Interviewer: A tryptophan sits in the loop between two helices of our target, a WXG100 family type VII secretion target from Listeria.

The target sequence is: MEREDDALYAIKNKIRHLEDMEEDIHQARREIDDILYHMKEVWRGEHAEHTFWQIEDEVNHYNRRTACMTNDIHTELNNEQKKHRQNLHALETKQQDIKKEMT

The starting minibinder, 74 residues long, is: MSRRRRVLRRASRLAEALAEGAKDGSLAKDASASTYGEIFRAYLRRLFRLDGDDDEEVLDRAVDVIERAIEEAR

This is the structural model for those sequences.
């Protein structure tokens, strides 16, 4: 039981760090959107429009990749957390069964 | 290709597009070359995750490439 509780504590800390990283990514996305808005204020025309399309495509690809990465890590951590909780439940059930037989 | 080389290649392509903008009048006439340099410094920093202290040199070089291209075209 202490090993499973230690593992759950470690996973909880990893989830907290992942959530901090997700907020940093979200903030970076807001900053890039602001930068693009400022670019459009100081640069107009056909060459500018083509460059903005390329920049928006690059930013969308970056955002999709980072979202996929963080979602995968969330899934792995949630699965590990579920596994340890199931192990704890199984151990508690065995302890209850042993207690009944001793009576 | 190293991240440094990718950054400088992207900066060169931006510099070419911005130089064309300076020649054809599509850049804002009251915006200095450093205005574009700082906008694209922030962009390149975020796109390439150049968050370390040792990344500032490549950003300085990228900005220099952009600013010189605009200044020479104007």
């Amino acid at each position: 039981m202490e090993r499973e509780d230690d593992a759950l504590y470690a996973i909880k800390n990893k989830i907290r760090h992942l959530e901090d990283m997700e907020e940093d990514i979200h903030q970076a996305r807001r900053e890039i959107d602001d930068i693009l808005y400022h670019m459009k204020e100081v640069w107009r025309g056909e060459h500018a429009e083509h460059t903005f399309w390329q920049i928006e495509d690059e930013v969308n690809h970056y955002n999709r990749r980072t979202a996929c990465m963080t979602n995968d890590i969330h899934t792995e951590l949630n699965n590990e957390q579920k596994k340890h909780r199931q192990n704890l439940h199984a151990l508690e059930t065995k302890q209850q069964d042993i207690k009944k037989e001793m009576t | 290709m190293s991240r440094r080389r990718r950054v400088l290649r992207r900066a060169s392509r931006l510099a070419e597009a911005l130089a064309e903008g300076a020649k054809d009048g599509s850049l804002a006439k009251d915006a200095s070359a450093s205005t574009y340099g700082e906008i694209f410094r922030a962009y390149l920093r975020r796109l390439f995750r150049l968050d370390g202290d040792d990344d500032e040199e490549v950003l300085d070089r990228a900005v220099d490439v952009i600013e010189r291209a605009i200044e020479e075209a104007r």

How do they meet?

Designer: That tryptophan is Trp43, and binder residues Ala17, Leu18, Leu27 and Phe40 surround it. The binder's first loop follows target Val42 to Arg44, while its second helix lies across the target helices. Every structure and outcome here is a model's prediction, not a measurement.

Interviewer: Call the best design so far the template. Is binding lost with p.Ser26Glu in the binder's loop?

Designer: No, the predicted gain is large. Glu26 keeps serine's hydrogen bond to Trp43 and its backbone pairing with Arg44, and adds bonds to the backbone of target Glu46, His47 and Ala48. Its carboxylate probably caps that helix, whose first turn has exposed amide groups. Binder Asp24 also gains a hydrogen bond to His47. This mutant becomes the template.

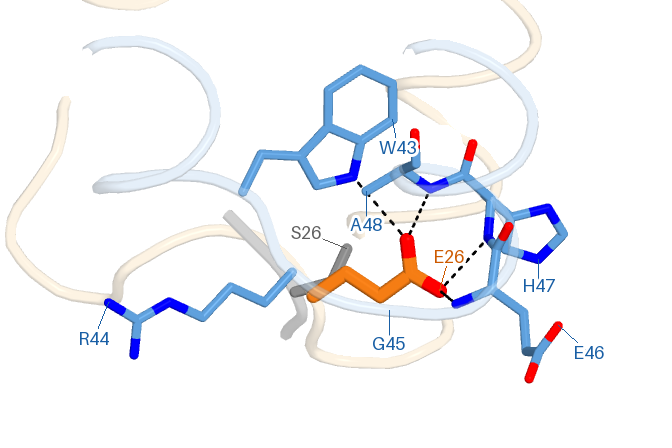
The p.Ser26Glu site, with the old side chain gray, the new one orange and target Trp43 through Ala48 blue. In every panel, a dashed line is a polar contact in that particular model; the text goes by what most predictions agree on, which may be fewer bonds.

Interviewer: Claim: p.Phe40Leu + p.Ala42Glu binds better than the template. Agree or disagree?

Designer: Disagree; it's predicted to be about equal. In the second helix, Leu40 keeps target Met39 but loses Trp43, while Glu42 rests against target Ile35 as alanine does. The ring's contact with Trp43 looks dispensable. The template stays.

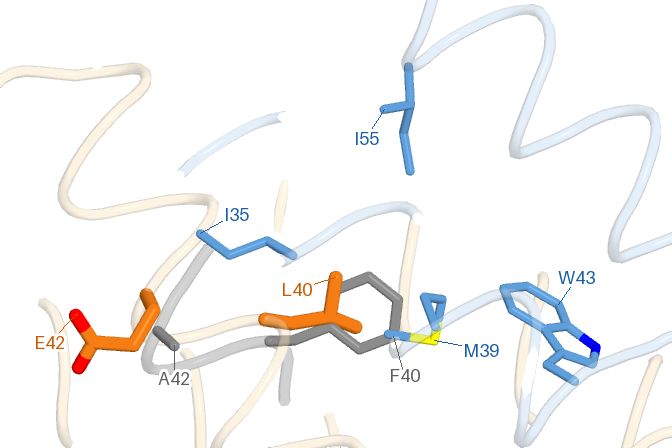
The p.Phe40Leu + p.Ala42Glu sites with target Ile35, Met39, Trp43 and Ile55.

Interviewer: Evaluate p.Leu18Gln: better binder, worse or equivalent?

Designer: Far worse in the prediction, with no reliable placement on the target. Leu18, in the first helix, lies against target Trp43, and a polar amide is probably a poor substitute beside that ring.

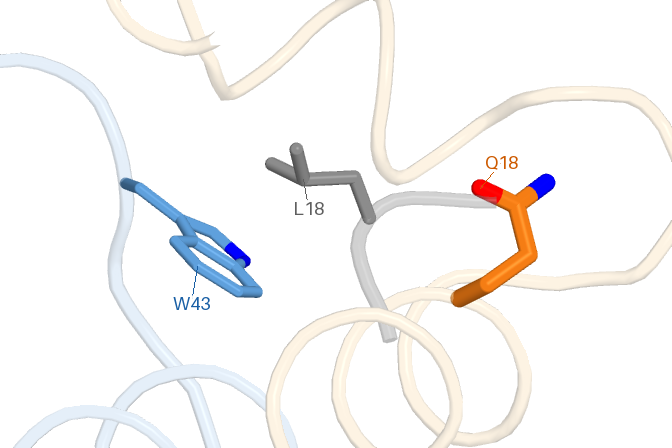
The p.Leu18Gln mutant overlaid on the template's pose, beside target Trp43.

Interviewer: Does p.Glu20Leu + p.Gly21Asn bring stronger binding?

Designer: No, predicted binding weakens sharply. Position 20 loses target His47. Gly21 only grazes the target, whereas Asn21 presses on Trp43, His47 and Ala48. Binder Ala17 loses its contact with Trp43, and Glu26 its hydrogen bond there. Crowding is plausible, though this pair can't separate the mutations.

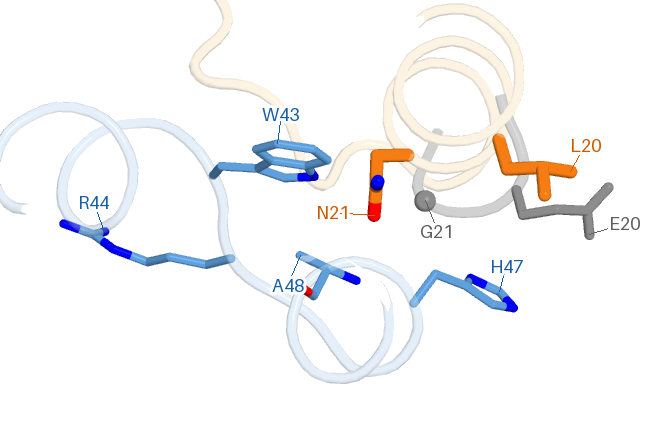
The p.Glu20Leu + p.Gly21Asn sites with target Trp43, Arg44, His47 and Ala48.

Interviewer: Is binding lost with p.Tyr43Ile + p.Arg49Asn?

Designer: Yes, modelled binding declines steeply, and the complex becomes uncertain. In the template, Tyr43 touches target Ile32 and Ile55 and hydrogen-bonds to Glu58, while Arg49 leans on target Tyr62. Both replacements are shorter, and either may fail to reach its partners.

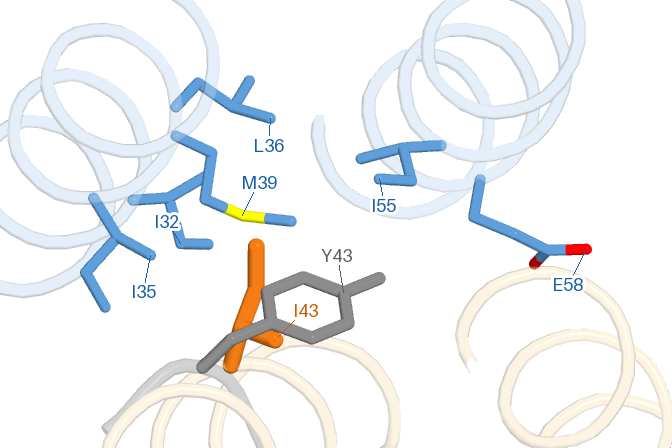
The p.Tyr43Ile site with target residues including Ile32, Ile55 and Glu58.

Interviewer: Claim: p.Gly21Gln improves on the template. Agree?

Designer: Disagree; it's predicted to bind far worse. Gln21 touches target Trp43 and Ala48 and hydrogen-bonds to Thr51. But Trp43 again loses binder Ala17 and the Glu26 hydrogen bond, and binder Glu20 leaves His47. A side chain this large apparently disrupts more than it adds, which fits the asparagine result too.

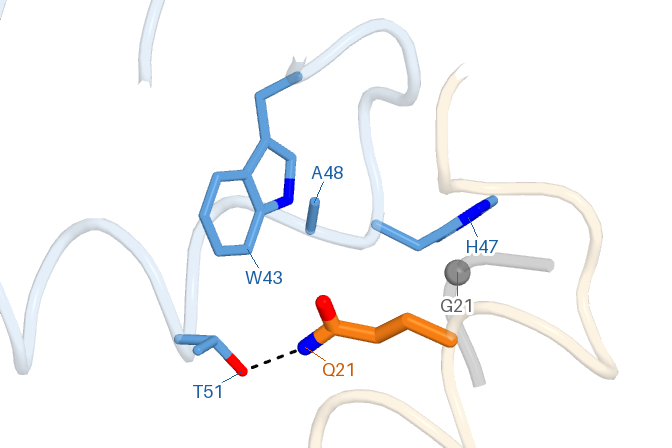
The p.Gly21Gln site with target Trp43, His47, Ala48 and Thr51.

Interviewer: Is p.Ala28Leu + p.Ala42Gly better, worse or equivalent?

Designer: Much worse by prediction, with no dependable binding arrangement. Binder Ala28 normally pairs backbones with target Val42, and binder Ala42 touches target Ile35. Leucine might disturb the loop, or glycine might loosen the helix.

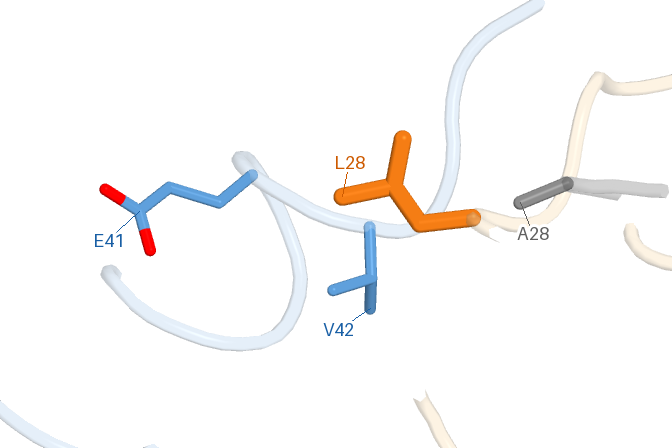
The p.Ala28Leu site with target Glu41 and Val42.

Interviewer: Does p.Phe40Leu + p.Arg49Ala strengthen binding?

Designer: No; computed binding roughly matches the template, which stays. Leu40 again keeps only target Met39, and Ala49 gives up target Tyr62. New contacts, from binder Ala31 to Val42 and binder Tyr43 to Ile35, may compensate. Arg49 looks dispensable, casting suspicion on the tyrosine's loss in the earlier pair.

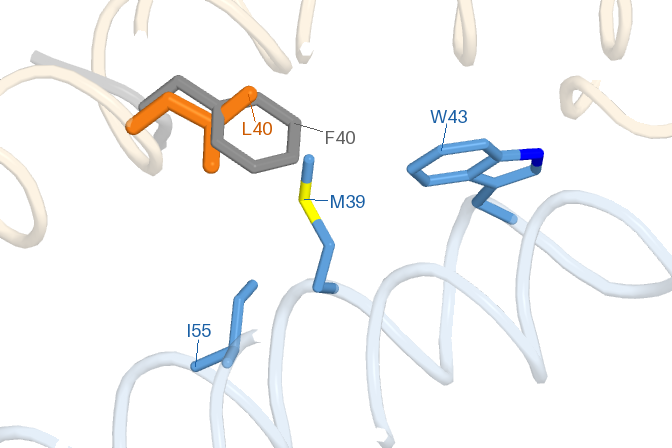
The p.Phe40Leu site with target Met39, Trp43 and Ile55.

Interviewer: Is binding lost with p.Tyr36Gly?

Designer: Yes, predicted binding falls greatly, leaving no trustworthy pose. Tyr36 covers target Val42 and hydrogen-bonds to its backbone. Glycine has no side chain for either job and may also destabilize the second helix.

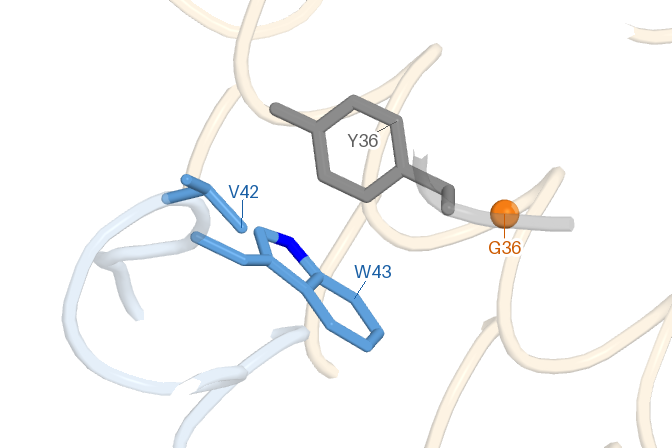
The p.Tyr36Gly mutant overlaid on the template's pose, with target Val42 and Trp43.

Interviewer: Claim: p.Glu26Asp is the better binder. Agree or disagree?

Designer: Disagree; it's far worse in the model, which can't place it reliably. Aspartate keeps the charge but is one carbon shorter, so it probably can't reach the backbone of target Glu46 to Ala48 while the loop stays paired with Arg44.

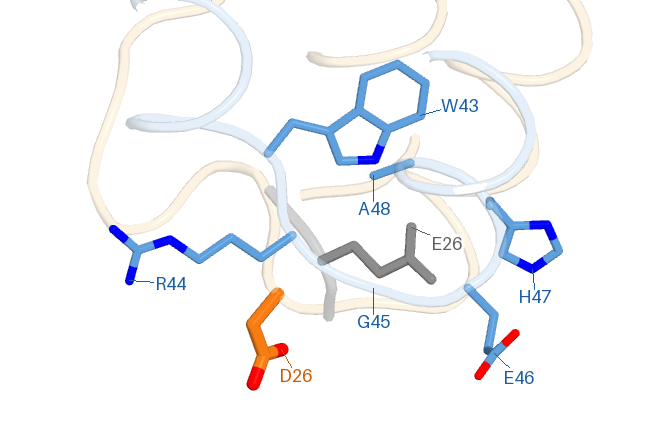
The p.Glu26Asp mutant overlaid on the template's pose, with target Trp43 through Ala48.

Interviewer: Evaluate p.Leu18Lys + p.Ala42Lys.

Designer: A far worse predicted binder, with no settled position. Both mutations put charge against hydrophobic target residues, Trp43 and Ile35 respectively. Position 18 is the likelier cause, since glutamine also fails there, while position 42 accepts glutamate in another pair.

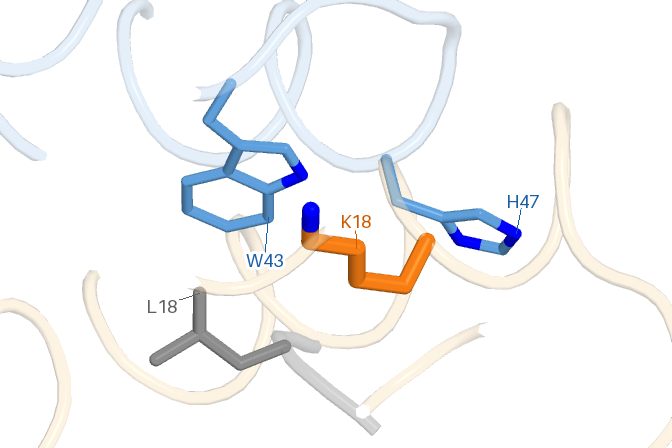
The p.Leu18Lys site overlaid on the template's pose, with target Trp43 and His47.

Interviewer: Does p.Glu26Thr + p.Leu27Pro give stronger binding?

Designer: No, expected binding is much weaker, and no convincing complex forms. Threonine is probably too short to cap the target helix. Proline removes the leucine beside target Trp43 and constrains the loop's backbone. Either could be responsible.

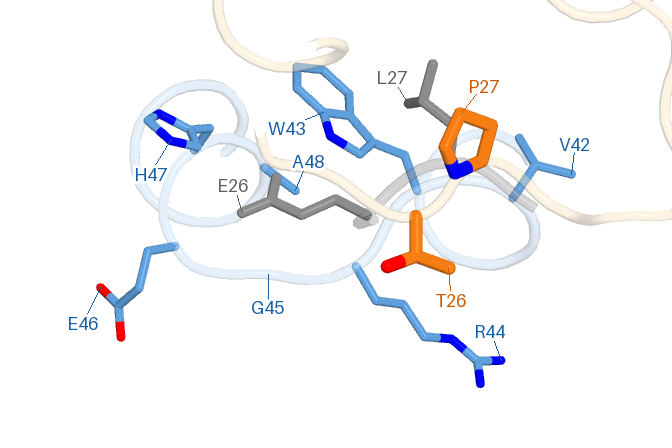
The p.Glu26Thr + p.Leu27Pro mutant overlaid on the template's pose, with target Val42 through Ala48.

Interviewer: Is binding lost with p.Glu20Leu + p.Asp54Glu?

Designer: No, predicted binding improves. Leu20 lies on target His47 as glutamate does, perhaps offering the ring a better nonpolar surface. Position 54, in the third helix, has no lasting target contact either way, and binder Tyr43 loses Ile32. The contacts don't settle which mutation helps, but they leave Asn21 the likelier problem in the earlier Leu20 mutant. Both mutations join Glu26 in the template.

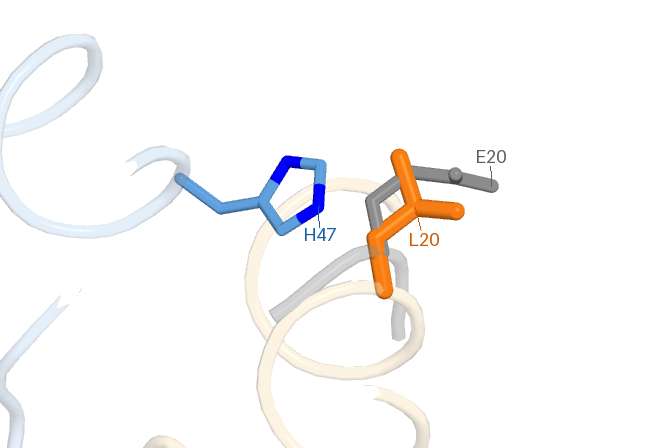
The p.Glu20Leu site with target His47.

Interviewer: Claim: p.Arg4Glu beats this new template. Agree?

Designer: Disagree; the prediction is about equal. Neither side chain engages the target steadily from this spot in the first helix, which probably explains why reversing the charge matters little. Arg4 stays.

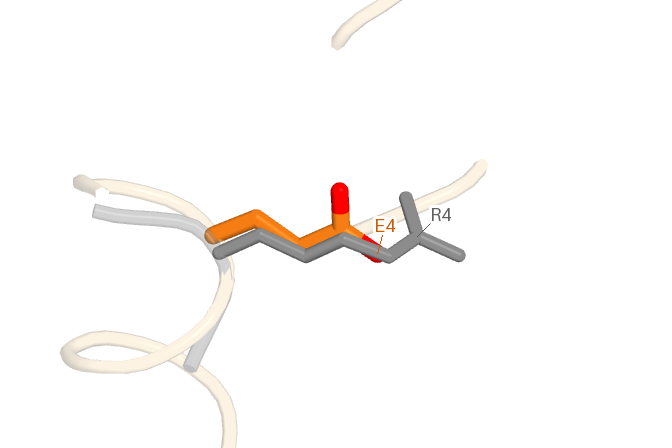
The p.Arg4Glu site, with no target residue near enough to draw.

Interviewer: Evaluate p.Ala17Gly + p.Glu26Ile: better, worse or equivalent?

Designer: Far worse as modelled, with its placement uncertain. Glycine removes the methyl group against target Trp43, and isoleucine has no side-chain oxygen to accept hydrogen bonds from the target helix. Both losses may contribute.

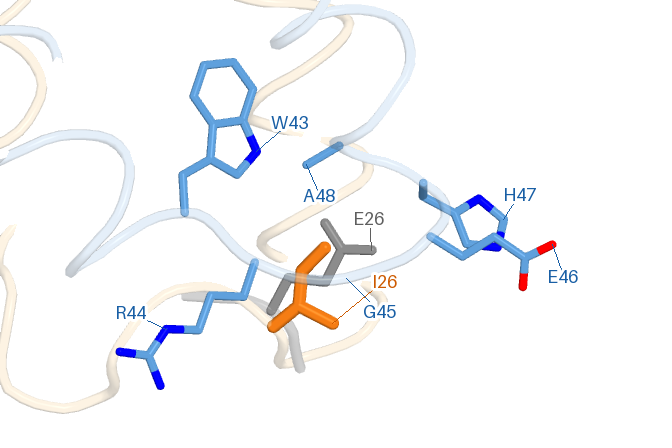
The p.Glu26Ile site with target Trp43 through Ala48.

Interviewer: Does p.Ala28Arg bring stronger binding?

Designer: No; predicted binding is about level with the template. Arg28 still touches target Val42, though the backbone hydrogen bond goes. Since a long side chain fits, bulk alone is unlikely to explain the p.Ala28Leu + p.Ala42Gly result. The template keeps alanine.

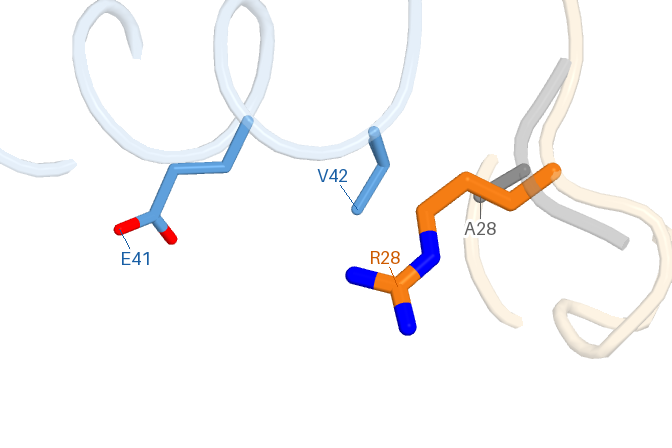
The p.Ala28Arg site with target Glu41 and Val42.

Interviewer: Is binding lost with p.Leu20Ile + p.Glu26His?

Designer: Yes, computed binding declines. Ile20 still touches target His47, and His26 keeps the backbone pairing with Arg44. But the hydrogen bonds to Trp43 and the start of the target helix disappear, and binder Asp24 loses His47. Those losses probably outweigh new contacts along the binder's second helix, though neither mutation is isolated.

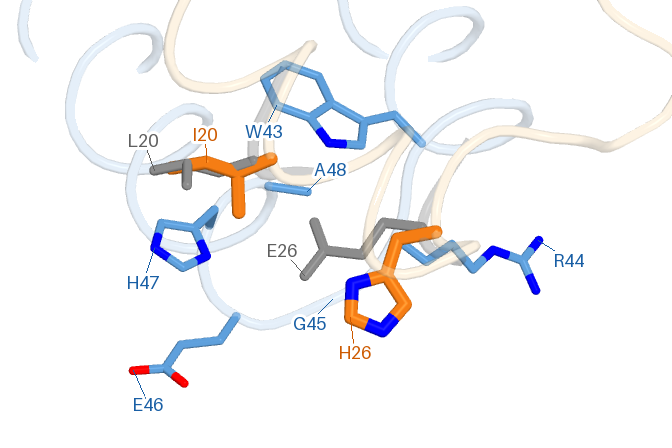
The p.Leu20Ile + p.Glu26His sites with target Trp43 through Ala48.

Interviewer: Claim: p.Tyr36Leu binds better. Agree or disagree?

Designer: Disagree; it's modelled as about equal. Leu36 covers target Val42 without tyrosine's hydrogen bond, and binder Ala31 joins in. Taken with the glycine result, this suggests that a nonpolar side chain matters more than the hydroxyl. Tyr36 stays.

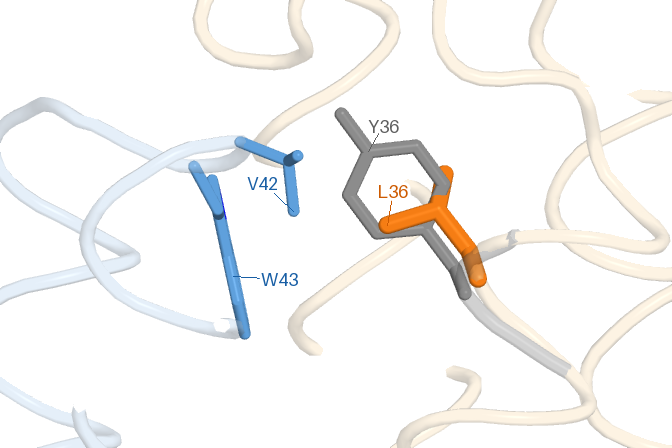
The p.Tyr36Leu site with target Val42 and Trp43.

Interviewer: Evaluate p.Arg13Glu + p.Tyr36Ile.

Designer: Roughly equivalent by prediction, so neither is kept. Position 13 has no stable target contact before or after. Ile36 only brushes target Val42, but binder Ala31 and Ile39 now touch it, perhaps making up the difference.

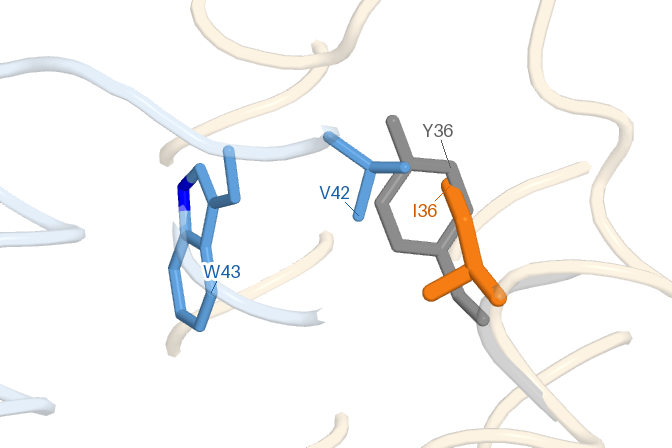
The p.Tyr36Ile site with target Val42 and Trp43.

Interviewer: Which design comes out best overall?

Designer: The one carrying p.Glu20Leu + p.Ser26Glu + p.Asp54Glu. It's predicted to bind far better than the start, and its interface is modelled with confidence.

Its sequence is: MSRRRRVLRRASRLAEALALGAKDGELAKDASASTYGEIFRAYLRRLFRLDGDEDEEVLDRAVDVIERAIEEAR

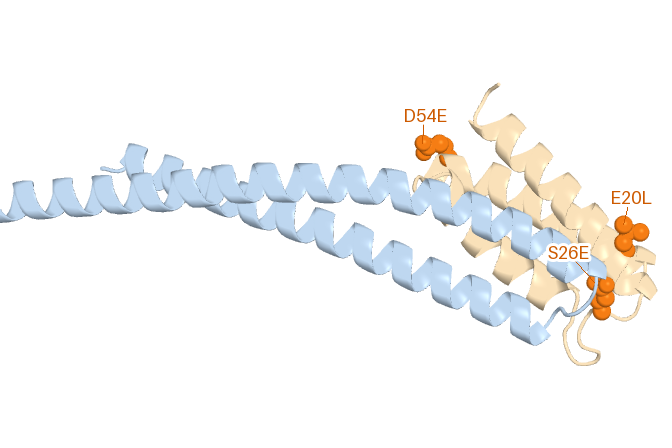
The final complex, target pale blue and binder pale orange, with side chains that differ from the start as orange spheres.

Interviewer: What does this target want from a binder?

Designer: Above all, the predictions favor glutamate at binder position 26, with the reach to bond to the backbone of target Glu46 to Ala48. Around target Trp43 they favor a close nonpolar fit: leucine at 18, glycine at 21 to leave room, and probably Ala17 and Leu27, which change only in pairs. Leu20 against target His47 is favored together with Glu54.

Along the second helix, they favor a substantial hydrophobic side chain at 36 near target Val42, phenylalanine or leucine at 40 against Met39, and probably tyrosine at 43, reaching Ile55 and Glu58. Binder Arg10 and Arg46 form salt bridges with target Glu58 and Glu31, though no mutant tests them. Binder positions 4, 13 and 49 look more forgiving.

The predictions argue against polar or charged residues at 18, added bulk at 21, glycine at 36, and replacing Glu26, even with aspartate.